Biochemist: The target is a ribosomal subunit interface protein from Candidatus Doudnabacteria, possibly just one domain of it: MNITIKTTNFKLTNAIREYVENKLKSLYRHSGKLQIARIELEFLETKHTGEKYRAEATVDAPHAVYRAESTMTDLYASIDTLIPKIVTQIEKNKEKSVSKNRKAQRELKAQQ

The starting antibody Fv, numbered sequentially along each chain, is: VH: QVQLKESGPGLVAPSQSLSITCTVSGFSITYTELHWVRQPPGKGLEWLGIIHPFNTKAYDSALMSRLSISKDNSKSQVFLKMNSLQSTDTAMYYCASPSYRNINIIDYWGQGTLVTVSA VL: DVLMTQTPLSLPVSLGDQASISCRSSQILQDDNGITWVEWYLQKPGQSPKLLIYKASKRASGVPDRFSGSGSGTDFTLKISGVEAEDLGVYYCFQSLEDPYTFGGGTQLEIK

Co-folded model of the target and the binder:
Amino acid sequence: MNITIKTTNFKLTNAIREYVENKLKSLYRHSGKLQIARIELEFLETKHTGEKYRAEATVDAPHAVYRAESTMTDLYASIDTLIPKIVTQIEKNKEKSVSKNRKAQRELKAQQ
Amino acid sequence: QVQLKESGPGLVAPSQSLSITCTVSGFSITYTELHWVRQPPGKGLEWLGIIHPFNTKAYDSALMSRLSISKDNSKSQVFLKMNSLQSTDTAMYYCASPSYRNINIIDYWGQGTLVTVSA
Amino acid sequence: DVLMTQTPLSLPVSLGDQASISCRSSQILQDDNGITWVEWYLQKPGQSPKLLIYKASKRASGVPDRFSGSGSGTDFTLKISGVEAEDLGVYYCFQSLEDPYTFGGGTQLEIK
């Protein structure tokens, strides 16, 4: 999977890059067909308190695009909360694909 | 209300190991990096290393074979270990951290703890 | 490793003078987004370092506007307009772009 990371208002360190890459690699347990992940990380300088770290992921697969956004008080927490949101979308798409394949196979057998 | 406090052994013999604890209050270290910096008496600041929230680490190149940084999130503690001490390791040791309000800046520093390496 | 060379080592001044401290890096400290990762710290006698400037030119919270940072590439300057007694101590430049992070050698600002 090809991963791109864009940061706004803070430094993209090797530690952040490694963390993002490892978290996105965990998505392979739910789909081996993920192609491109675009990650945006932003420090919200204008906020005085509260959730100052926005993370957004767009993950491309054949016939699907998964998107998630999170804003948290900590950068790494905002990255963490993206993962289950994307996993939920991947699993729902797999259930739809399995149902379509079972229907198509039943229809093919019925034609024989 | 944010406070970093170093606790170390004071006096240590050469060839022994150093262990310093940084205790953090006022914020959680689970998602915050922590730096170690030292200053030999009468000399400048020397950056020693960093531990990131998920245990990615980097160290000073000359010292990396002797340094280890670890943490215990539940105790709000970060640990510096240094092996094979020499008299040149005599220094004030500081822990430092960015404000969680601004990840771009290292603005919280402990008061430091003096470690003297002497026979 | 990035070498940070500060000049002068000692800077005697009279109160009210302008002070200028130079820092030169062995490599460019600008990231892909055009941000320069240089900080300036002041350490007063018997105290821990205090952040003055980050991103080469931005003042930290609570830092008086008589402190200004400038520079890009490999040459950086800290200027203090109208030096006050509370400004006396040792100034350090610091790079936070490349691991391992490195300090300059320090500049002692002292009264003539």
């Amino acid at each position: 999977m090809n991963i791109t990371i864009k940061t706004t208002n803070f430094k993209l360190t090797n530690a952040i890059r490694e963390y993002v890459e490892n978290k996105l690699k965990s998505l392979y347990r739910h789909s081996g067909k993920l192609q491109i992940a675009r990650i945006e990380l932003e420090f919200l300088e204008t906020k005085h308190t509260g959730e100052k770290y926005r993370a957004e992921a767009t993950v491309d697969a054949p016939h699907a695009v998964y998107r998630a956004e999170s804003t948290m008080t900590d950068l790494y927490a905002s990255i963490d909360t993206l993962i289950p949101k994307i996993v939920t979308q991947i699993e729902k798409n797999k259930e739809k694909s399995v149902s379509k394949n079972r229907k198509a196979q039943r229809e093919l057998k019925a034609q024989q | 209300q944010v406070q970093l406090k170093e606790s170390g052994p004071g006096l240590v013999a050469p060839s022994q190991s150093l262990s310093i604890t940084c205790t953090v209050s006022g914020f959680s270290i689970t998602y915050t990096e922590l730096h170690w910096v030292r200053q030999p008496p009468g000399k400048g600041l020397e950056w020693l290393g960093i531990i990131h929230p998920f245990n990615t680490k980097a160290y000073d190149s000359a010292l990396m074979s002797r340094l280890s940084i670890s943490k215990d999130n539940s105790k709000s503690q970060v640990f510096l270990k240094m092996n094979s001490l020499q008299s040149t390791d005599t220094a004030m040791y500081y822990c430092a951290s960015p404000s969680y309000r601004n990840i771009n800046i290292i603005d919280y520093w402990g008061q430091g703890t003096l470690v003297t390496v002497s026979a | 490793d990035v070498l940070m060379t500060q000049t002068p080592l000692s800077l005697p001044v009279s109160l009210g003078d302008q002070a200028s401290i130079s820092c030169r890096s062995s490599q460019i400290l600008q990231d892909d987004n055009g941000i320069t990762w240089v900080e300036w710290y002041l350490q007063k006698p018997g105290q821990s370092p205090k952040l003055l400037i980050y991103k080469a030119s931005k003042r930290a919270s609570g830092v008086p506007d008589r402190f200004s940072g400038s520079g890009s590439g490999t040459d950086f300057t800290l200027k203090i307009s109208g030096v006050e007694a509370e400004d006396l101590g040792v100034y350090y430049c610091f790079q936070s772009l490349e691991d391992p992070y490195t300090f300059g050698g320090g500049t002692q600002l002292e009264i003539k």

Structural biologist: All the structures and effects here come from a prediction model, not from measurement, and real binding may differ.

Biochemist: Are heavy-chain Y31R and R101L with light-chain L97I worth making?

Structural biologist: Probably not; binding is predicted to fall. In CDR-H1, arginine turns a hydrogen bond with target D80 into a salt bridge, but gives up the tyrosine's packing against target Y76. Heavy-chain L101 only grazes the target, like its predecessor. Light-chain I97 engages target K11, yet light-chain S96 and Y101 lose their hydrogen bonds there, which may outweigh the gains. The starting design remains the reference.

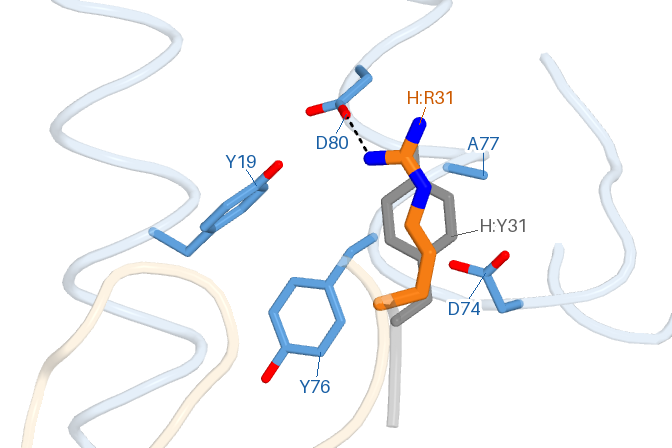
Heavy-chain Y31R near target Y76 and D80, with the old side chain gray, the new one orange and target residues blue. Each close-up shows one of several predicted models, with close polar atoms joined by dashes; some don't hold up in repeat predictions, and the text doesn't count them.

Biochemist: Should heavy-chain H52Y and I103Y go into affinity maturation?

Structural biologist: No; they seem to undermine predicted binding badly, and the model cannot place this variant reliably. In the reference, heavy-chain H52 rests on target A15, while I103 in CDR-H3 nestles against target F10, Y53 and L75. Tyrosine may be too bulky at either site.

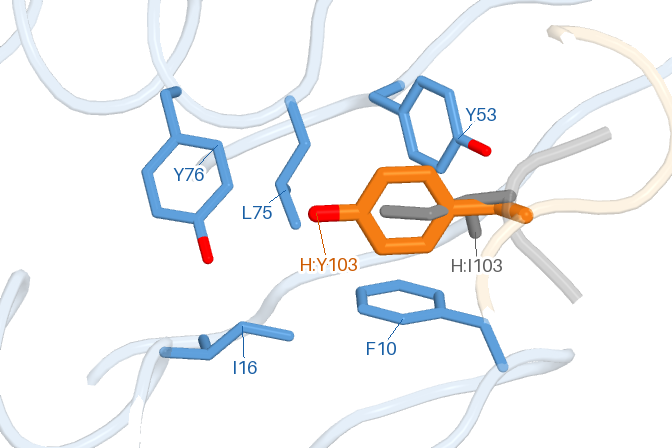
Heavy-chain I103Y with target F10, Y53 and L75.

Biochemist: Compared with the reference, do heavy-chain Y31G and F54V with light-chain S96G improve binding?

Structural biologist: No, predicted binding declines, and the docking becomes uncertain. Both heavy-chain rings lie against target Y76 in the reference, so shrinking them together plausibly strips away useful packing. Light-chain S96 bonds to target K11 through its backbone, which glycine could also do, though with more flexibility.

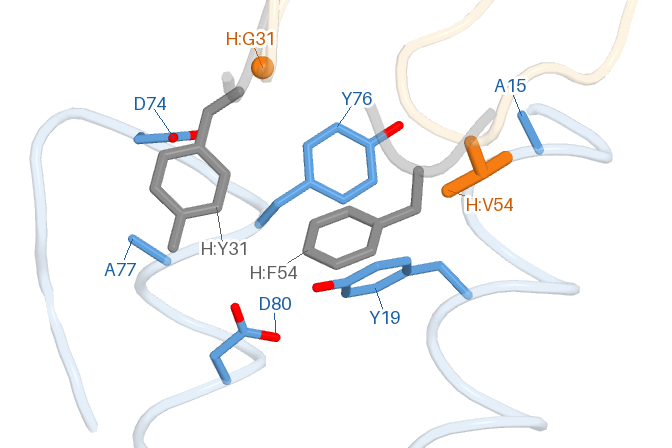
Heavy-chain Y31G and F54V with target Y19, Y76 and D80.

Biochemist: If we make light-chain N33K and L97V, do we lose affinity?

Structural biologist: Yes, predicted affinity falls sharply, with no dependable binding arrangement. Light-chain N33 in CDR-L1 hydrogen-bonds to the side chain and backbone of target T7, a fit that a long, charged lysine may not reproduce. Light-chain L97 only brushes target K11, so the asparagine is the likelier loss.

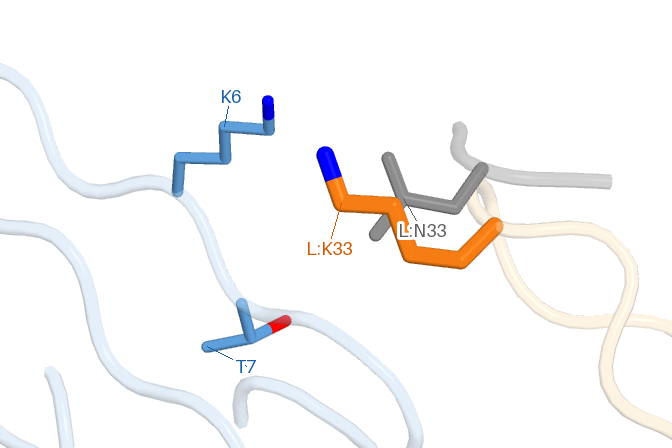
Light-chain N33K beside target K6 and T7.

Biochemist: What about heavy-chain F54N, P98A and Y100R? Worth it?

Structural biologist: Probably, yes. A gain in binding is predicted. Position 54 in CDR-H2 leaves target Y19 and Y76 for A15. Heavy-chain Y31 shifts from target D74, A77 and D80 toward Y19, keeping Y76. In CDR-H3, position 98 makes no lasting contact either way, R100 retains the backbone bond to target Y53, and R101 gains a salt bridge with target E51. The binder seems to settle differently, and no single replacement can take the credit. This becomes the reference.

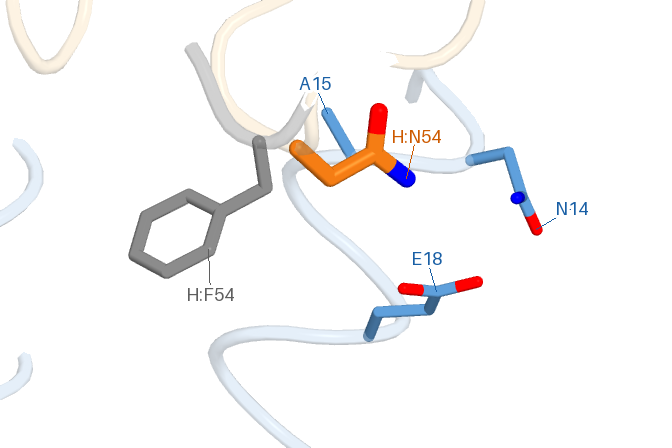
Heavy-chain F54N near target N14, A15 and E18, with the old binder laid onto the new pose.

Biochemist: Do heavy-chain N104F and light-chain Y101Q belong in the maturation round?

Structural biologist: No; they appear to weaken modelled binding greatly, leaving the placement unresolved. Heavy-chain N104 now lies against target K11 and hydrogen-bonds to its backbone, a bond a phenyl ring cannot make. Light-chain Y101 hardly reaches that lysine, so its contacts explain little.

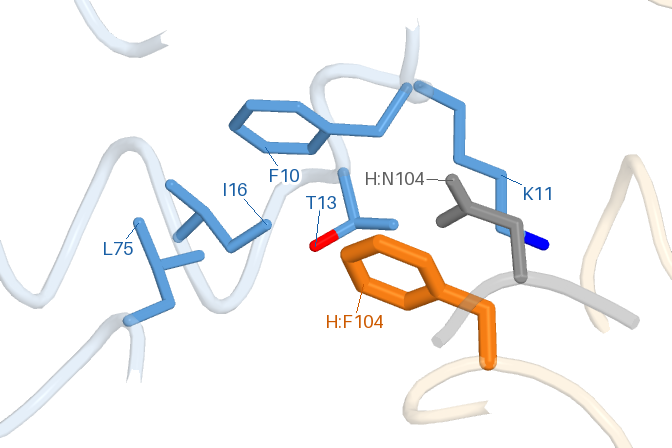
Heavy-chain N104F with target F10, K11 and T13.

Biochemist: Do heavy-chain I103H and N104D with light-chain I35L bind better than the reference?

Structural biologist: No, predicted binding is much poorer. Histidine trades packing on target F10 and Y53 for L75. Aspartate forms a salt bridge with target K11, but the bond to its backbone goes. Light-chain L35 adds target F10 to its contact with N9, and heavy-chain Y31 slips back toward its original partners. The new charge pair apparently cannot make up for the altered CDR-H3 fit.

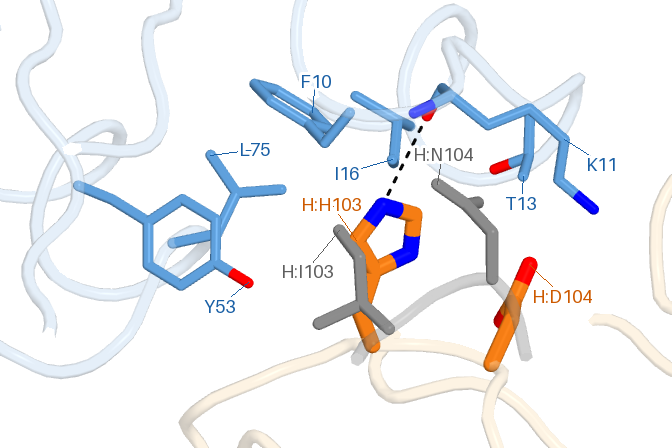
Heavy-chain I103H and N104D with target F10, K11, Y53 and L75.

Biochemist: Would heavy-chain R100L with light-chain W37E and S96D cost affinity?

Structural biologist: Yes, a large drop is expected, and no trustworthy complex emerges. In the reference, heavy-chain R100 and light-chain S96 bond through their backbones, to target Y53 and K11 respectively. Light-chain W37 spreads its ring over target F10 and K11. Glutamate offers no such surface, making that replacement a natural suspect.

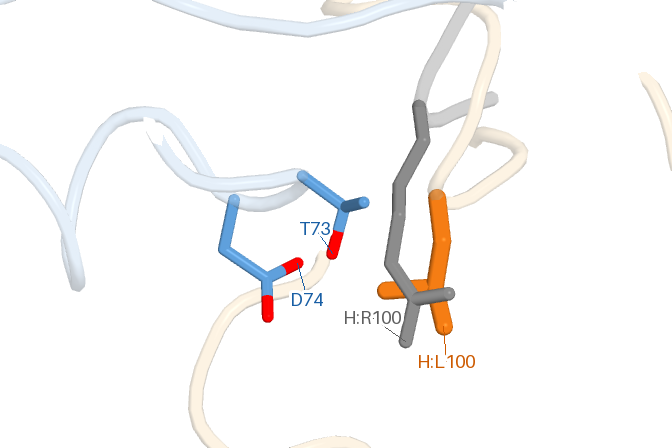
Heavy-chain R100L near target T73 and D74.

Biochemist: Is it worth trying heavy-chain N54S with light-chain S96A and L97W?

Structural biologist: Probably not; binding is predicted to fall steeply, and the binder's position is unclear. Serine may shorten the reach of heavy-chain N54 toward target A15. Light-chain S96 and L97 both hold target K11 with their backbones, and a bulky tryptophan could distort that stretch of CDR-L3.

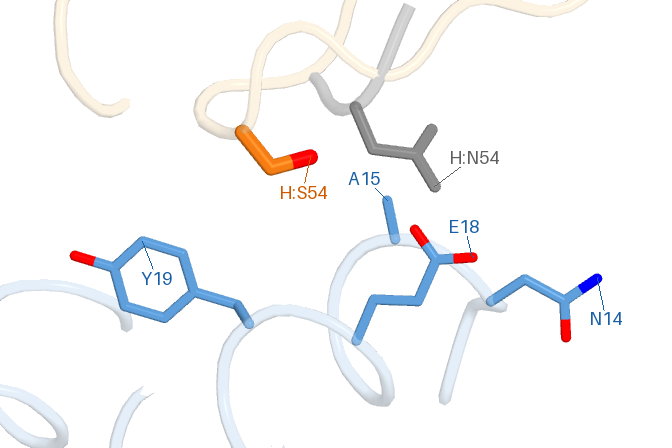
Heavy-chain N54S with target A15 and E18.

Biochemist: Should we take heavy-chain Y31F and N104S with light-chain Y101W into maturation?

Structural biologist: No; predicted binding suffers heavily, without a convincing docking. Phenylalanine preserves the ring that meets target Y19 and Y76 in the reference. Serine, however, may be too short to bond to the target K11 backbone, and tryptophan could crowd the same lysine.

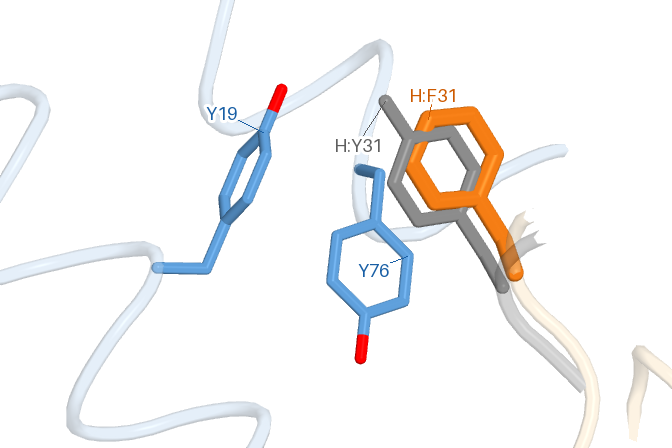
Heavy-chain Y31F with target Y19 and Y76, the variant laid onto the earlier design's pose.

Biochemist: Set against the reference, is binding improved by heavy-chain Y31F, R101H and I103V?

Structural biologist: No, it is predicted to decline. F31 keeps the packing on target Y19 and Y76. H101 loses the salt bridge to target E51 and takes over from heavy-chain R100 in bonding to target Y53. Valine contacts target Y53 and L75 but lets go of F10. I suspect those CDR-H3 losses, though they cannot be separated.

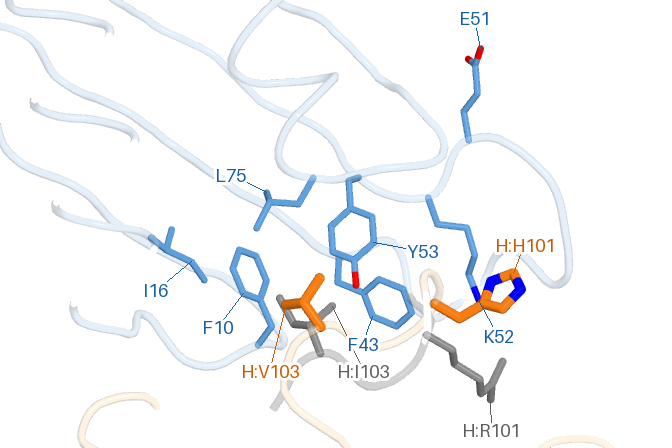
Heavy-chain I103V and R101H with target F10, E51, Y53 and L75.

Biochemist: With heavy-chain N54F and N104M plus light-chain Y101R, do we lose affinity?

Structural biologist: Yes, predicted affinity plunges, and the model finds no secure placement. Restoring phenylalanine may not suit the present seating on target A15. Methionine lacks the amide that bonds to the target K11 backbone, and arginine could bring a repelling charge near that lysine.

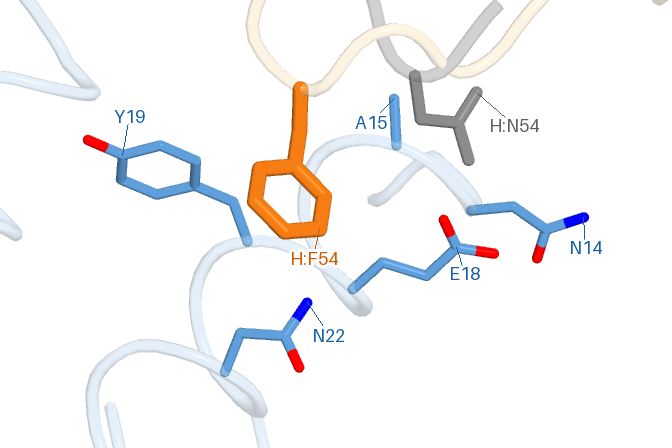
Heavy-chain N54F with target A15, E18 and Y19.

Biochemist: Would heavy-chain R100W and N104W be worthwhile?

Structural biologist: Probably not; a large loss of binding is predicted, with the arrangement left in doubt. In the reference, these positions hydrogen-bond to target Y53 and K11 respectively. Two big indole rings may keep CDR-H3 from lying close enough for either bond.

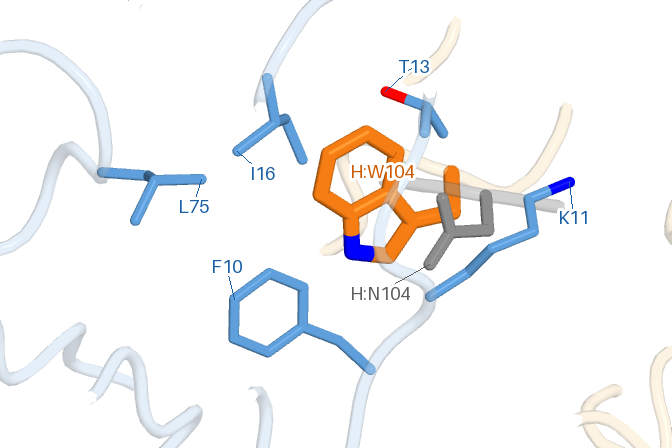
Heavy-chain N104W with target F10, K11 and I16.

Biochemist: Should heavy-chain T56Q and N102R with light-chain Y54R enter the maturation round?

Structural biologist: Yes; they seem to boost predicted binding. Neither heavy-chain position had a stable contact in the reference. Now Q56 packs against and hydrogen-bonds to target N14, and R102 forms a salt bridge with target E51, replacing the one from heavy-chain R101. Light-chain position 54, in the framework, goes from skimming target E45 to pairing with both E45 and E51. Matching this acidic patch probably helps, although the glutamine may contribute too. This variant is the new reference.

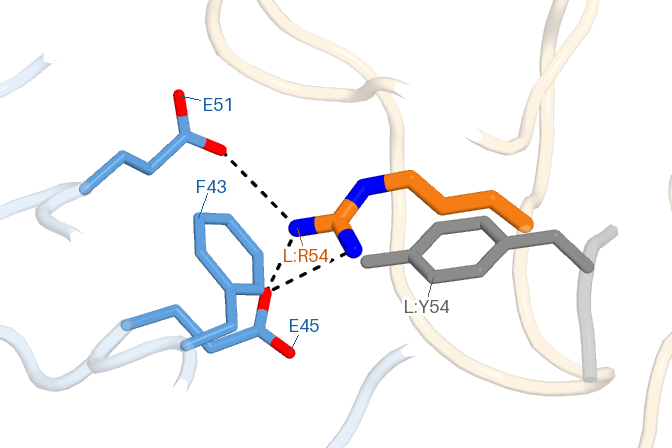
Light-chain Y54R with target F43, E45 and E51.

Biochemist: Do heavy-chain R101L and N104Q improve on that reference?

Structural biologist: Yes, predicted binding improves. Leucine keeps the backbone bond to target Y53 and exchanges packing on T73 for F43 and E51. It also featured in the first, weaker variant, so context may matter: other arginines now serve target E51. Glutamine preserves the amide's bond to the target K11 backbone and adds packing on F10, while light-chain L97 regains its bond to that lysine. Both replacements carry forward into the reference.

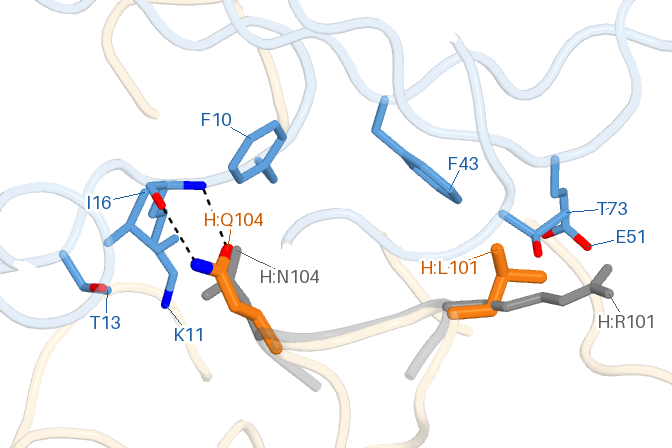
Heavy-chain R101L and N104Q with target F10, K11, F43 and E51.

Biochemist: If we make heavy-chain I103L with light-chain R54N and Y101D, is affinity lost?

Structural biologist: Yes, a steep fall is predicted. Light-chain N54 gives up the salt bridges to target E45 and E51, and light-chain K55 and K58 also release E45. Heavy-chain L103 keeps target Y53 but swaps F10 for L75. Light-chain D101 makes no persistent contact where tyrosine made only a faint one. Abandoning the acidic patch is a plausible cause, but it is not isolated.

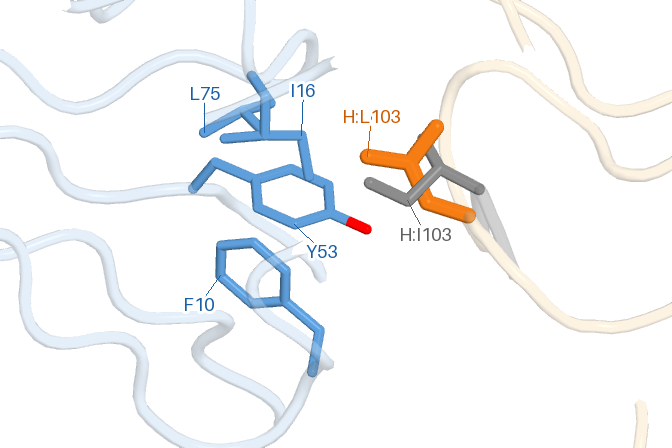
Heavy-chain I103L with target F10, Y53 and L75.

Biochemist: Which design comes out best overall?

Structural biologist: The one carrying heavy-chain F54N, T56Q, P98A, Y100R, R101L, N102R and N104Q with light-chain Y54R. It is predicted to bind far better than the start, with a confidently modelled interface: VH: QVQLKESGPGLVAPSQSLSITCTVSGFSITYTELHWVRQPPGKGLEWLGIIHPNNQKAYDSALMSRLSISKDNSKSQVFLKMNSLQSTDTAMYYCASASRLRIQIIDYWGQGTLVTVSA VL: DVLMTQTPLSLPVSLGDQASISCRSSQILQDDNGITWVEWYLQKPGQSPKLLIRKASKRASGVPDRFSGSGSGTDFTLKISGVEAEDLGVYYCFQSLEDPYTFGGGTQLEIK

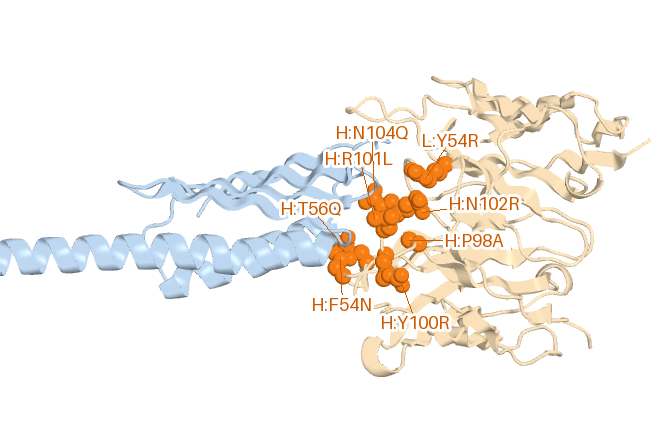
The whole final complex, target pale blue and binder pale orange, with side chains that differ from the start as orange spheres.

Biochemist: So what does this target want from a binder?

Structural biologist: The predictions favor a close fit around the target's N9–K11 loop: isoleucine at heavy-chain 103, an amide at heavy-chain 104, preferably glutamine alongside L101, and light-chain I35 and W37. Light-chain S96 and L97 supply backbone bonds to target K11, and light-chain N33 bonds to target T7.

They also favor positive charge facing target E45 and E51, from heavy-chain R102 and light-chain R54 and K55, with heavy-chain L101 packing on target F43. Along the target's helices, an aromatic heavy-chain 31 suits Y19 and Y76, while amides at heavy-chain 54 and 56 suit E18 and N14.

They discourage replacing heavy-chain I103, even conservatively, losing the amide at heavy-chain 104, removing light-chain R54, or disturbing the light-chain residues around target K11. Since every variant combines replacements, these preferences for individual positions remain inferences.